The target was a RecA/RadA family phage recombinase from Methanococcus maripaludis.

Target sequence: MSVPPISGTLPTAQAPNTLVQLSSGNIVPATAGTTPVIQGILSPSGTKDEDGNIAAGTMANMEWFGVQIVKIKDGETIVAGDLINADPTTFEAIKDNVNGVFEVVRVRGSYADVWFK

Starting antibody Fv, with each chain numbered sequentially: VH: DVQLQESGPSLVKPSQTLSLTCSVTGDSVTSNAWSWIRKFPGNRLEYMGYVMPTGYLYYNPSLKSRISITRDTSKNQYYLDLNSVTTEDTATYYCANKLLEYWGQGTLVTVSA VL: DIVLTQSPATLSVTPGNSVSLSCRASQSVRNFLHWYQQKSHESPRLLIKAASTRMSGIPSRFSGSGSGTDFTLSINSVETEDFGMYFCQQNYENPFTFGGGTKLEIK

This is the structural model for those sequences.
């Protein structure tokens, strides 16, 4: 019933629960902007560095299907029914009802439950 | 290509329920977010509410819980019900996607005794 | 609710001249401000999304600018087919709202 995550090398450290895509077998930050490329979130299950990020150069997992938990960028006013894009610096969720690609189904504190379908 | 077409009565009596249908072609009614908009005499537009692909509903509080939006997957249609109408509900009603890129042609509904 | 105030209410112009239409929001909507044209007996048509992005098929004489609370739709060299109503609309915060419109008419 559950869909397994996609594994790949994470070349650059990145915070868990932030937005990612695949590039040549690597997990890399999502592309932000008016034509975003977002394929999932960086799983918190990976090896963490001393800053709490998923460590650079390690194998990591991308959660890419179903409802996934995404960190909301501080200062965003996201609610259920909004669409999200990636922040170009932190790759956290930002409200984007114009170019956003995934639906927010609920908000829990500083995290959004986002439907990746 | 996505196309939307409103249908329903053009005249409704006060206190009745206004019921409209939007027929969607070129997309599944559950694959996009869909909305209802109305335009009053005097060129004032109101965004009435929307339904998301998950079924999440948003209704404009100005409608005081009189509004209902539903979908029928088998007919590929979505619906507006507006309860307890008054003459102030006389308007041209449009269906559209949530982002208002695709609009139906609009249907004038007059509320009159 | 976020109020969008459009000015002027009516703008009379001779074809060939350029005009600017204003939309002012009661609070920041960032760039979630969109411009629509509606001619008599037609549905609204999206001209400009996200303050400045012209939709496919919209003539280059239409352009949008602004962010936050102050937005402008510019029409260079108005043509006779441009006359009609123009609305701004925000989808930053529920309930989504429209401006009161600017009527563009022949002088």
């Amino acid at each position: 019933m559950s869909v397994p995550p996609i594994s790949g090398t994470l070349p650059t450290a990145q915070a868990p629960n932030t937005l990612v895509q695949l590039s040549s077998g690597n997990i890399v930050p999502a592309t932000a902007g008016t034509t975003p490329v977002i394929q999932g979130i960086l799983s918190p299950s990976g090896t963490k560095d001393e800053d709490g990020n998923i460590a650079a150069g390690t194998m990591a997992n991308m959660e890419w299907f179903g409802v996934q938990i995404v960190k909301i960028k501080d200062g965003e006013t996201i609610v259920a029914g909004d669409l999200i894009n990636a922040d170009p610096t932190t790759f956290e969720a930002i409200k984007d009802n114009v170019n956003g690609v995934f639906e927010v189904v609920r908000v829990r504190g500083s995290y959004a439950d986002v439907w990746f379908k | 290509d996505v196309q939307l077409q409103e249908s329903g009565p053009s005249l409704v009596k006060p206190s009745q329920t206004l019921s409209l249908t939007c027929s969607v072609t070129g997309d599944s009614v559950t694959s996009n977010a869909w909305s209802w908009i109305r335009k009053f005499p005097g060129n004032r537009l109101e965004y009435m509410g929307y339904v998301m692909p998950t079924g999440y509903l948003y209704y404009n509080p100005s409608l005081k819980s009189r509004i209902s939006i539903t979908r029928d997957t088998s007919k590929n249609q979505y619906y507006l019900d507006l309860n307890s109408v008054t003459t102030e509900d006389t308007a041209t009603y449009y269906c559209a996607n949530k982002l208002l890129e695709y609009w139906g042609q609009g249907t004038l509904v007059t509320v009159s005794a | 609710d976020i109020v969008l105030t459009q000015s002027p209410a009516t703008l009379s112009v001779t074809p060939g001249n350029s005009v600017s239409l204003s939309c002012r929001a009661s609070q920041s909507v960032r760039n979630f401000l969109h411009w629509y044209q509606q001619k008599s007996h037609e549905s609204p048509r999206l001209l400009i999304k996200a303050a400045s992005t012209r939709m496919s098929g919209i003539p280059s004489r239409f352009s949008g600018s602004g962010s936050g609370t102050d937005f402008t739709l510019s029409i260079n060299s108005v043509e006779t087919e441009d006359f009609g109503m123009y609305f701004c609309q925000q989808n930053y915060e529920n309930p989504f709202t429209f401006g009161g419109g600017t009527k563009l008419e022949i002088k």

All structures and binding outcomes described here were predicted by computer, and none was measured in the lab.

## Light Phe32 to Met

Changing light Phe32 to Met, in CDR-L1, was predicted to improve binding greatly. The ring had rested against target Lys95, Asp96 and Val98, while methionine lay along Lys95, Asp96 and Asn97. A flexible, nonpolar chain may have followed this stretch more closely than a rigid ring could. The mutant became the incumbent, the design to beat.

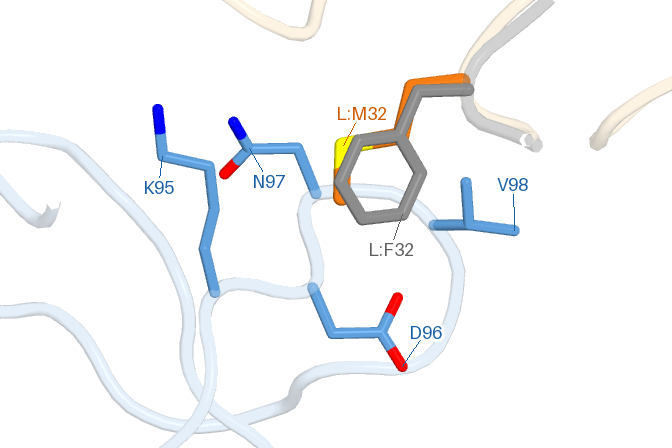
Light Phe32 to Met, with the old side chain in gray, the new one in orange, and target Lys95, Asp96, Asn97 and Val98 in blue. Dashes in these pictures mark polar contacts in a single prediction; the text follows the consensus of the predictions, so the two can differ.

## Light Met32 to Asp

The light Met32 to Asp mutant ranked far lower than the incumbent. It could not be placed reliably on the target, so its contacts were unknown. Plausibly, aspartate gave up methionine's packing while bringing a negative charge near target Asp96.

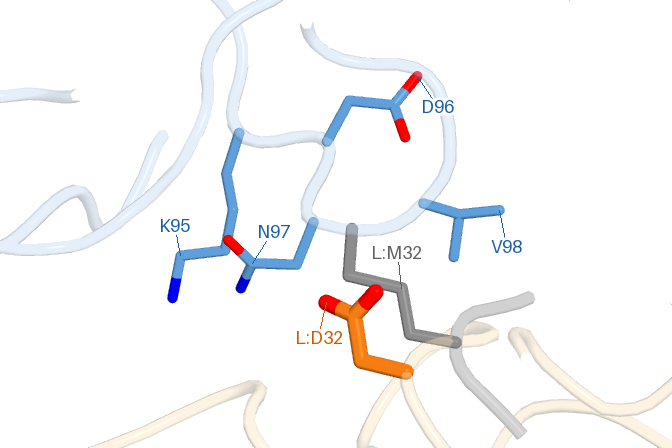
Light Met32 to Asp, shown with target Lys95, Asp96, Asn97 and Val98.

## Heavy Pro53 to Arg

In CDR-H2, heavy Pro53 to Arg gave a much poorer predicted binder. Proline had leaned on target Trp115. Arginine instead met target Glu103 through a salt bridge, a backbone hydrogen bond and packing, while heavy Thr54 stopped packing against that glutamate. The new bonds may not have repaid the loss of proline's fit or its restraint on the loop.

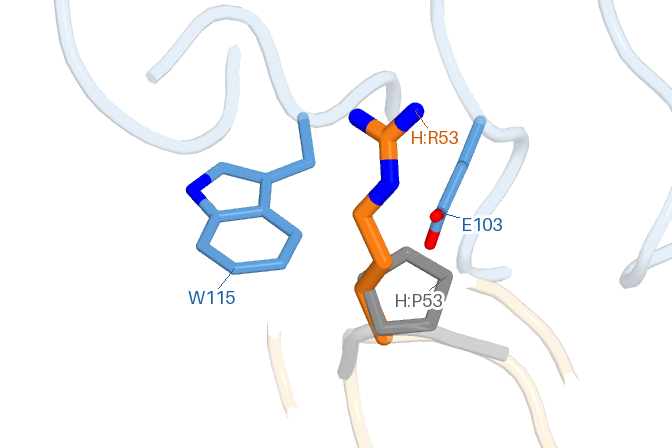
Heavy Pro53 to Arg, shown with target Glu103 and Trp115.

## Light Met32 to Asn

Mutating light Met32 to Asn was predicted to impair binding severely, and no trustworthy bound arrangement emerged. Since asparagine is neutral, charge alone could not explain both this result and the aspartate one. More likely, both were too short and polar to replace methionine along target Lys95 to Asn97.

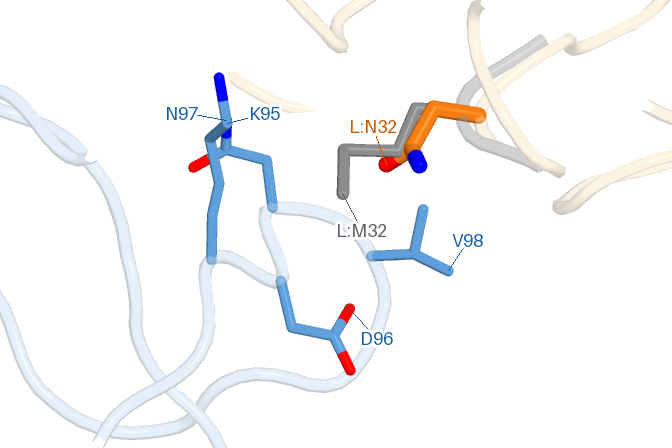
Light Met32 to Asn, shown with target Lys95, Asp96, Asn97 and Val98.

## Light Tyr92 to Trp

With light Tyr92 changed to Trp in CDR-L3, the design ranked worse. Both residues lay against target Lys95 and made a backbone hydrogen bond to it. Those contacts did not explain the decline, though the larger ring may have been harder to accommodate.

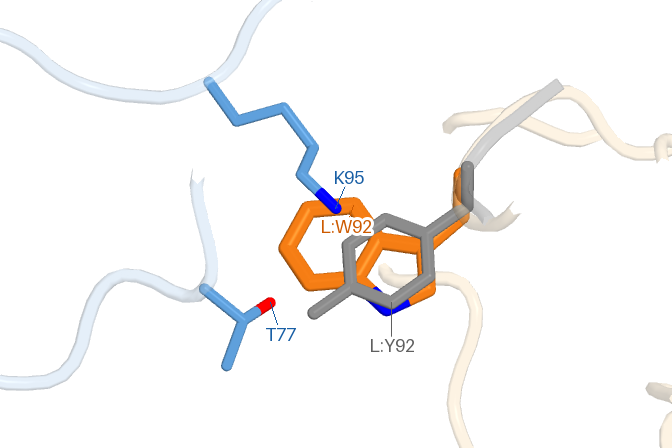
Light Tyr92 to Trp, shown with target Thr77 and Lys95.

## Heavy Thr54 to Ser

Heavy Thr54 to Ser, in CDR-H2, produced a better predicted binder. Serine kept the backbone and side-chain hydrogen bonds to target Glu103 and the contact with Trp115, shedding only threonine's packing against Glu103. Removing a methyl group perhaps let the hydroxyl settle more comfortably beside the carboxylate. This mutant, carrying light Met32 and heavy Ser54, became the incumbent.

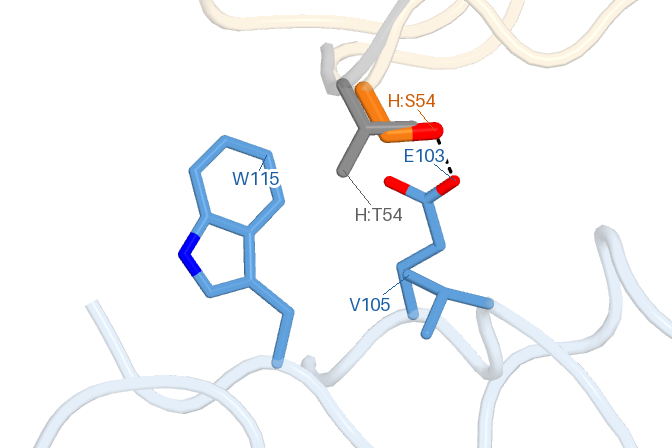
Heavy Thr54 to Ser, shown with target Glu103, Val105 and Trp115.

## Heavy Lys98 to Tyr

The CDR-H3 mutant heavy Lys98 to Tyr was expected to be a much weaker binder. Lysine had donated a hydrogen bond to the backbone of target Gly81, whereas tyrosine bonded to target Asn97. An amine on a flexible arm suits a backbone carbonyl, and a bulky ring bonding elsewhere was apparently no substitute.

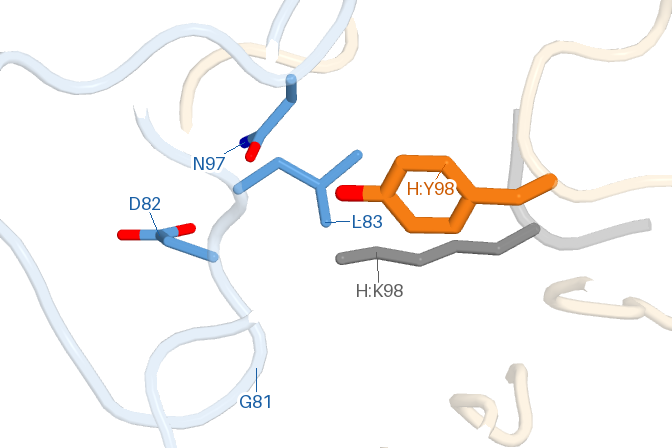
Heavy Lys98 to Tyr, shown with target Gly81, Asp82, Leu83 and Asn97.

## Light Arg30 to Ile

Light Arg30 to Ile, in CDR-L1, ranked lower. Arginine had formed a salt bridge with target Glu76 and a hydrogen bond to the backbone of target Lys95. Isoleucine's short, nonpolar side chain could do neither and found no lasting contact. Light Met32 also lost its packing against target Asp96, and together these losses probably accounted for the drop.

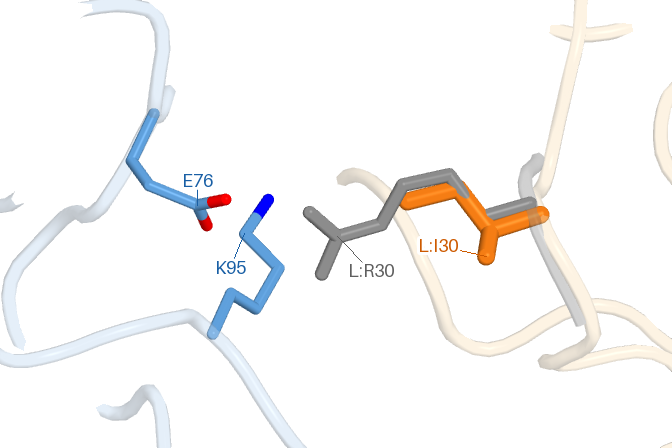
Light Arg30 to Ile, shown with target Glu76 and Lys95.

## Heavy Tyr56 to Trp

Changing heavy Tyr56 to Trp, in CDR-H2, was predicted to impair binding. Tryptophan covered target Ala80 and Gly81 just as tyrosine had. The extra bulk gained no new partner, but the contacts gave no clear reason for the penalty.

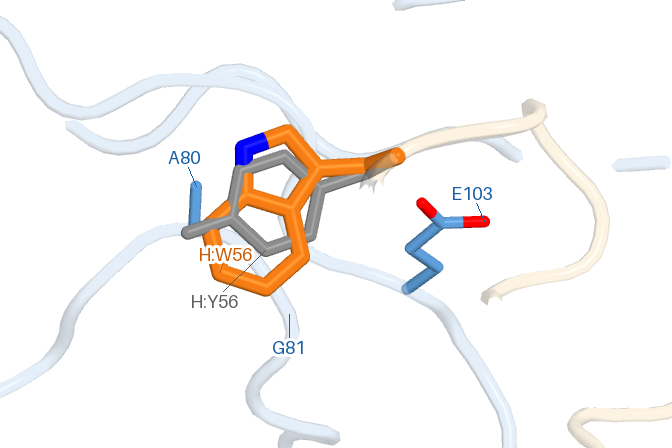
Heavy Tyr56 to Trp, shown with target Ala80, Gly81 and Glu103.

## Heavy Ser54 to Val

The heavy Ser54 to Val mutant ranked far worse. Valine pressed against target Glu103 and Trp115, but serine's hydrogen bonds to Glu103 vanished, as did the bond from light Arg30 to the target Lys95 backbone. Valine is about the size of threonine, which had bonded to Glu103, so the missing hydroxyl was the likeliest cause.

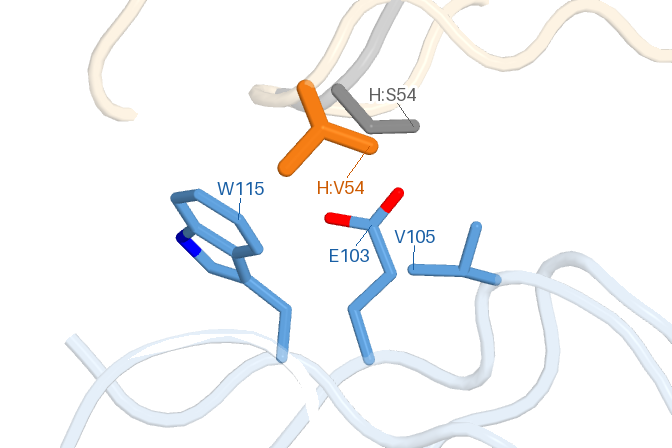
Heavy Ser54 to Val, shown with target Glu103, Val105 and Trp115.

## Heavy Pro53 to Leu

Heavy Pro53 to Leu made a poorer predicted binder. In this incumbent, proline only grazed target Glu103, Trp115 and Lys117, and leucine merely brushed the first two. Light Arg30 again lost its bond to the target Lys95 backbone. Taken with the arginine mutant, this suggested that proline mattered more for shaping CDR-H2 than for touching the target.

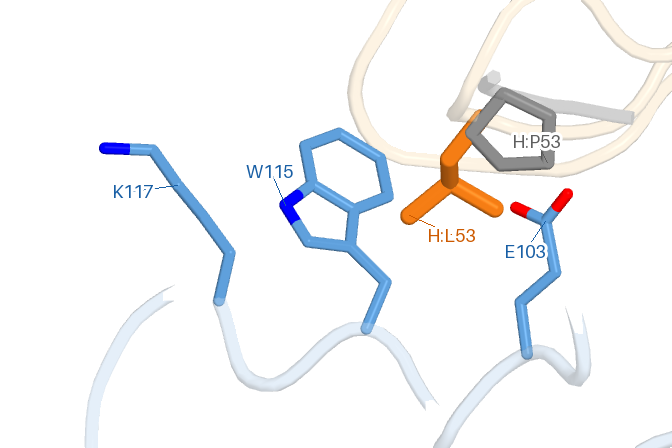
Heavy Pro53 to Leu, shown with target Glu103, Trp115 and Lys117.

## Light Asn94 to Met

In CDR-L3, light Asn94 to Met was predicted to impair binding sharply. Asparagine had only skimmed target Val79, while methionine settled against Gly81. Meanwhile, light Arg30 lost its bond to the target Lys95 backbone, and light Met32 its packing against target Asn97. The longer side chain may have won its contact by nudging the light chain out of place.

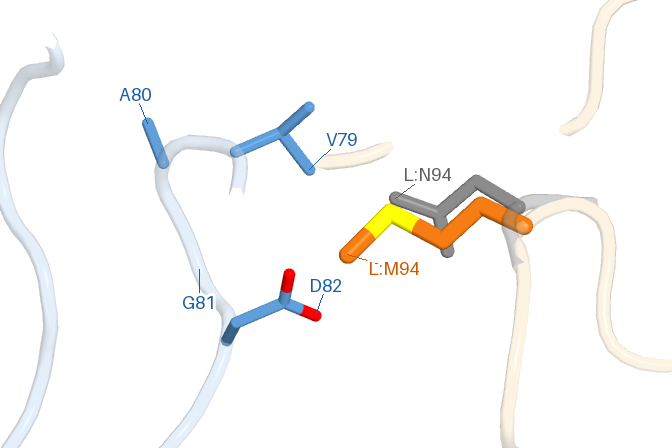
Light Asn94 to Met, shown with target Val79, Ala80, Gly81 and Asp82.

## Heavy Tyr50 to His

Mutating heavy Tyr50 to His, in CDR-H2, left the design ranked much lower. Tyrosine had made faint contact with target Ala80 and Gly81. Histidine held no stable contact, and light Met32 stopped packing against target Asn97. These changes seemed small for so large a fall, hinting that tyrosine filled space or supported its neighbors.

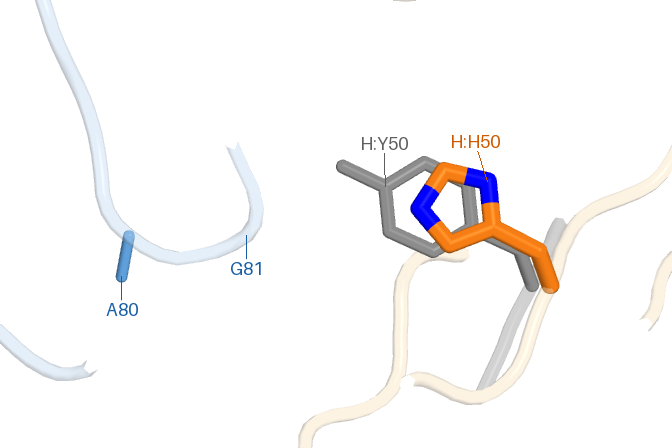
Heavy Tyr50 to His, shown with target Ala80 and Gly81.

## Heavy Tyr56 to Ser

Heavy Tyr56 to Ser ranked about level with the incumbent and was not kept. The ring's packing against target Ala80 and Gly81 gave way to glancing contacts with Glu103 and Val105. An aromatic ring therefore looked dispensable here, at a position that tolerated shrinking better than growing.

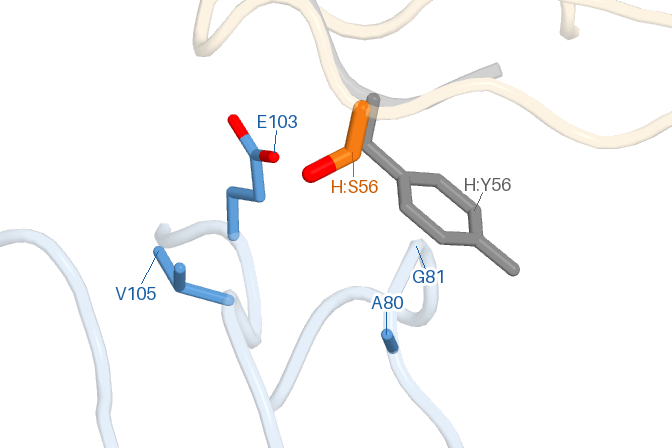
Heavy Tyr56 to Ser, shown with target Ala80, Gly81, Glu103 and Val105.

## Heavy Tyr50 to Leu

The heavy Tyr50 to Leu mutant was expected to be a far weaker binder. Leucine lost tyrosine's marginal contact with target Ala80 and Gly81, although heavy Lys98 gained packing against target Leu83. Like histidine, leucine may have been too short to span the gap.

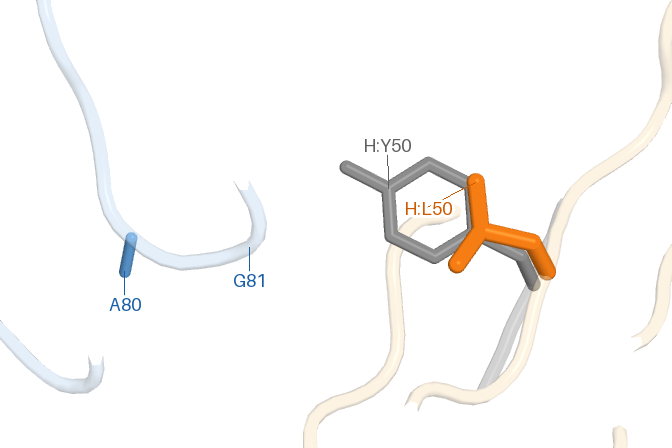
Heavy Tyr50 to Leu, shown with target Ala80 and Gly81.

## Light Tyr92 to Met

Light Tyr92 to Met left predicted binding essentially unchanged, so the incumbent stayed. Methionine retained the backbone hydrogen bond to target Lys95 but lost tyrosine's packing there and its hydrogen bond to target Thr77. Those side-chain contacts apparently counted for less than their presence suggested.

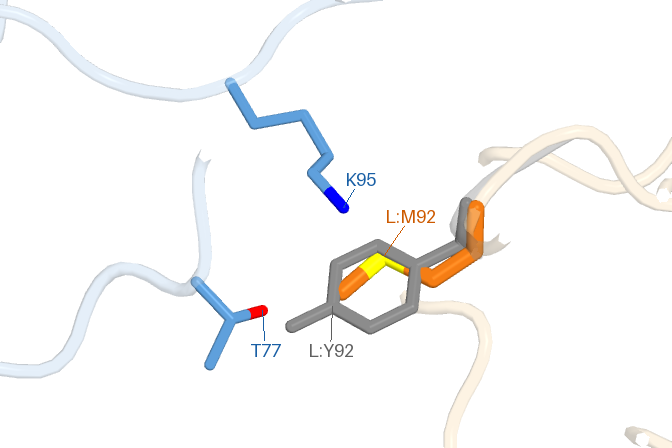
Light Tyr92 to Met, shown with target Thr77 and Lys95.

## Heavy Tyr50 to Lys

With heavy Tyr50 changed to Lys, the design ranked about the same and was not adopted. Where tyrosine had hardly reached the target, lysine hydrogen-bonded to the Gly81 backbone. Heavy Lys98 gave up that bond and lay against target Leu83, heavy Leu99 picked up target Val98, and light Met32 lost its packing against target Asn97. Lysine's reach and these rearrangements may have supplied compensation that histidine and leucine could not.

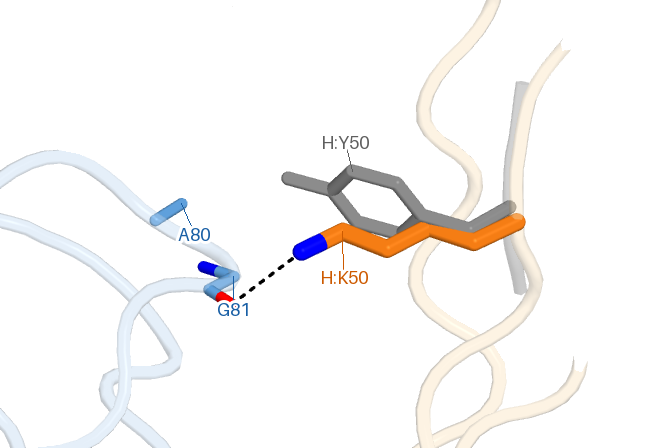
Heavy Tyr50 to Lys, shown with target Ala80 and Gly81.

## Light Tyr92 to Gly

Light Tyr92 to Gly gave a poorer predicted binder. The backbone hydrogen bond to target Lys95 survived, but the side-chain contacts with Thr77 and Lys95 went, and light Met32 no longer packed against target Asp96. Methionine at light 92 had shed the same side-chain contacts harmlessly, so glycine's cost may have come from a looser loop or less support for Met32.

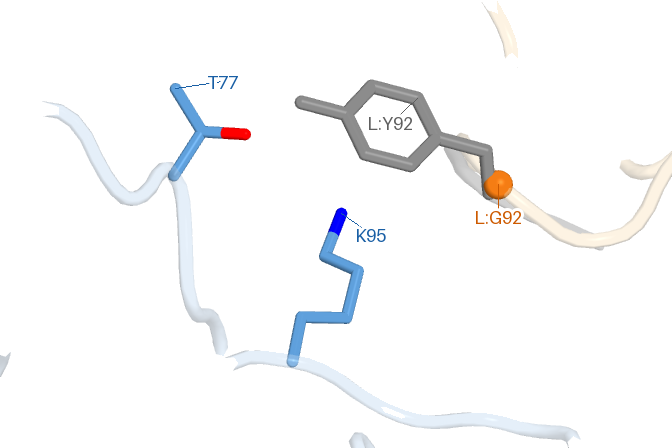
Light Tyr92 to Gly, shown with target Thr77 and Lys95.

## The final design

The best design carried two mutations, light Phe32 to Met and heavy Thr54 to Ser. It ranked far higher than the start, and its interface was predicted with confidence.

Final sequence: VH: DVQLQESGPSLVKPSQTLSLTCSVTGDSVTSNAWSWIRKFPGNRLEYMGYVMPSGYLYYNPSLKSRISITRDTSKNQYYLDLNSVTTEDTATYYCANKLLEYWGQGTLVTVSA VL: DIVLTQSPATLSVTPGNSVSLSCRASQSVRNMLHWYQQKSHESPRLLIKAASTRMSGIPSRFSGSGSGTDFTLSINSVETEDFGMYFCQQNYENPFTFGGGTKLEIK

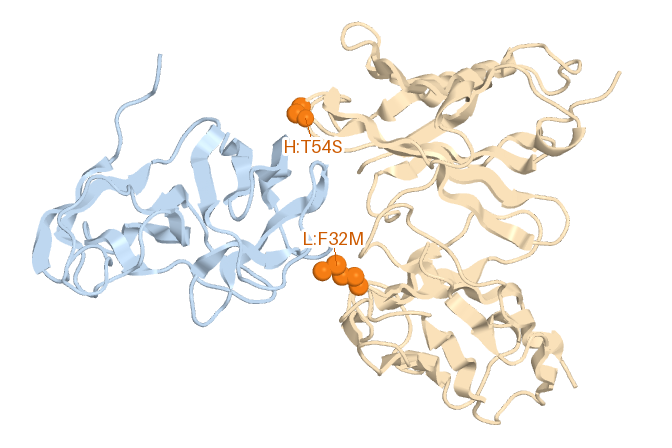
The final complex, with the target in pale blue, the binder in pale orange, and light Met32 and heavy Ser54 as orange spheres.

## What this target wanted

On the light chain, the predictions favored a long, flexible, nonpolar side chain at position 32, where methionine ultimately covered target Lys95 through Val98. Around it, light Arg30 supplied a positive charge for target Glu76, light Ala50 sat against Val98, and light Asn91 hydrogen-bonded to Asn97. Light 92 held target Lys95 through a backbone bond and accepted tyrosine or methionine.

On the heavy chain, they favored a small hydroxyl-bearing residue at 54 to bond with target Glu103, proline at 53, and lysine at 98 to reach the target Gly81 backbone. Heavy 50 did best with the reach of tyrosine or lysine, and heavy 56 accepted tyrosine or serine. Heavy Met52 packed against target Gly81 and Glu103 but, like light Ala50 and Asn91, was never varied.

The predictions argued against short polar residues at light 32, nonpolar replacements for light Arg30 or heavy Ser54, tryptophan at heavy 56 or light 92, and glycine at light 92. They also favored caution where contact looked slight: most replacements for heavy Tyr50, heavy Pro53 and light Asn94 ranked lower, even those that added contacts.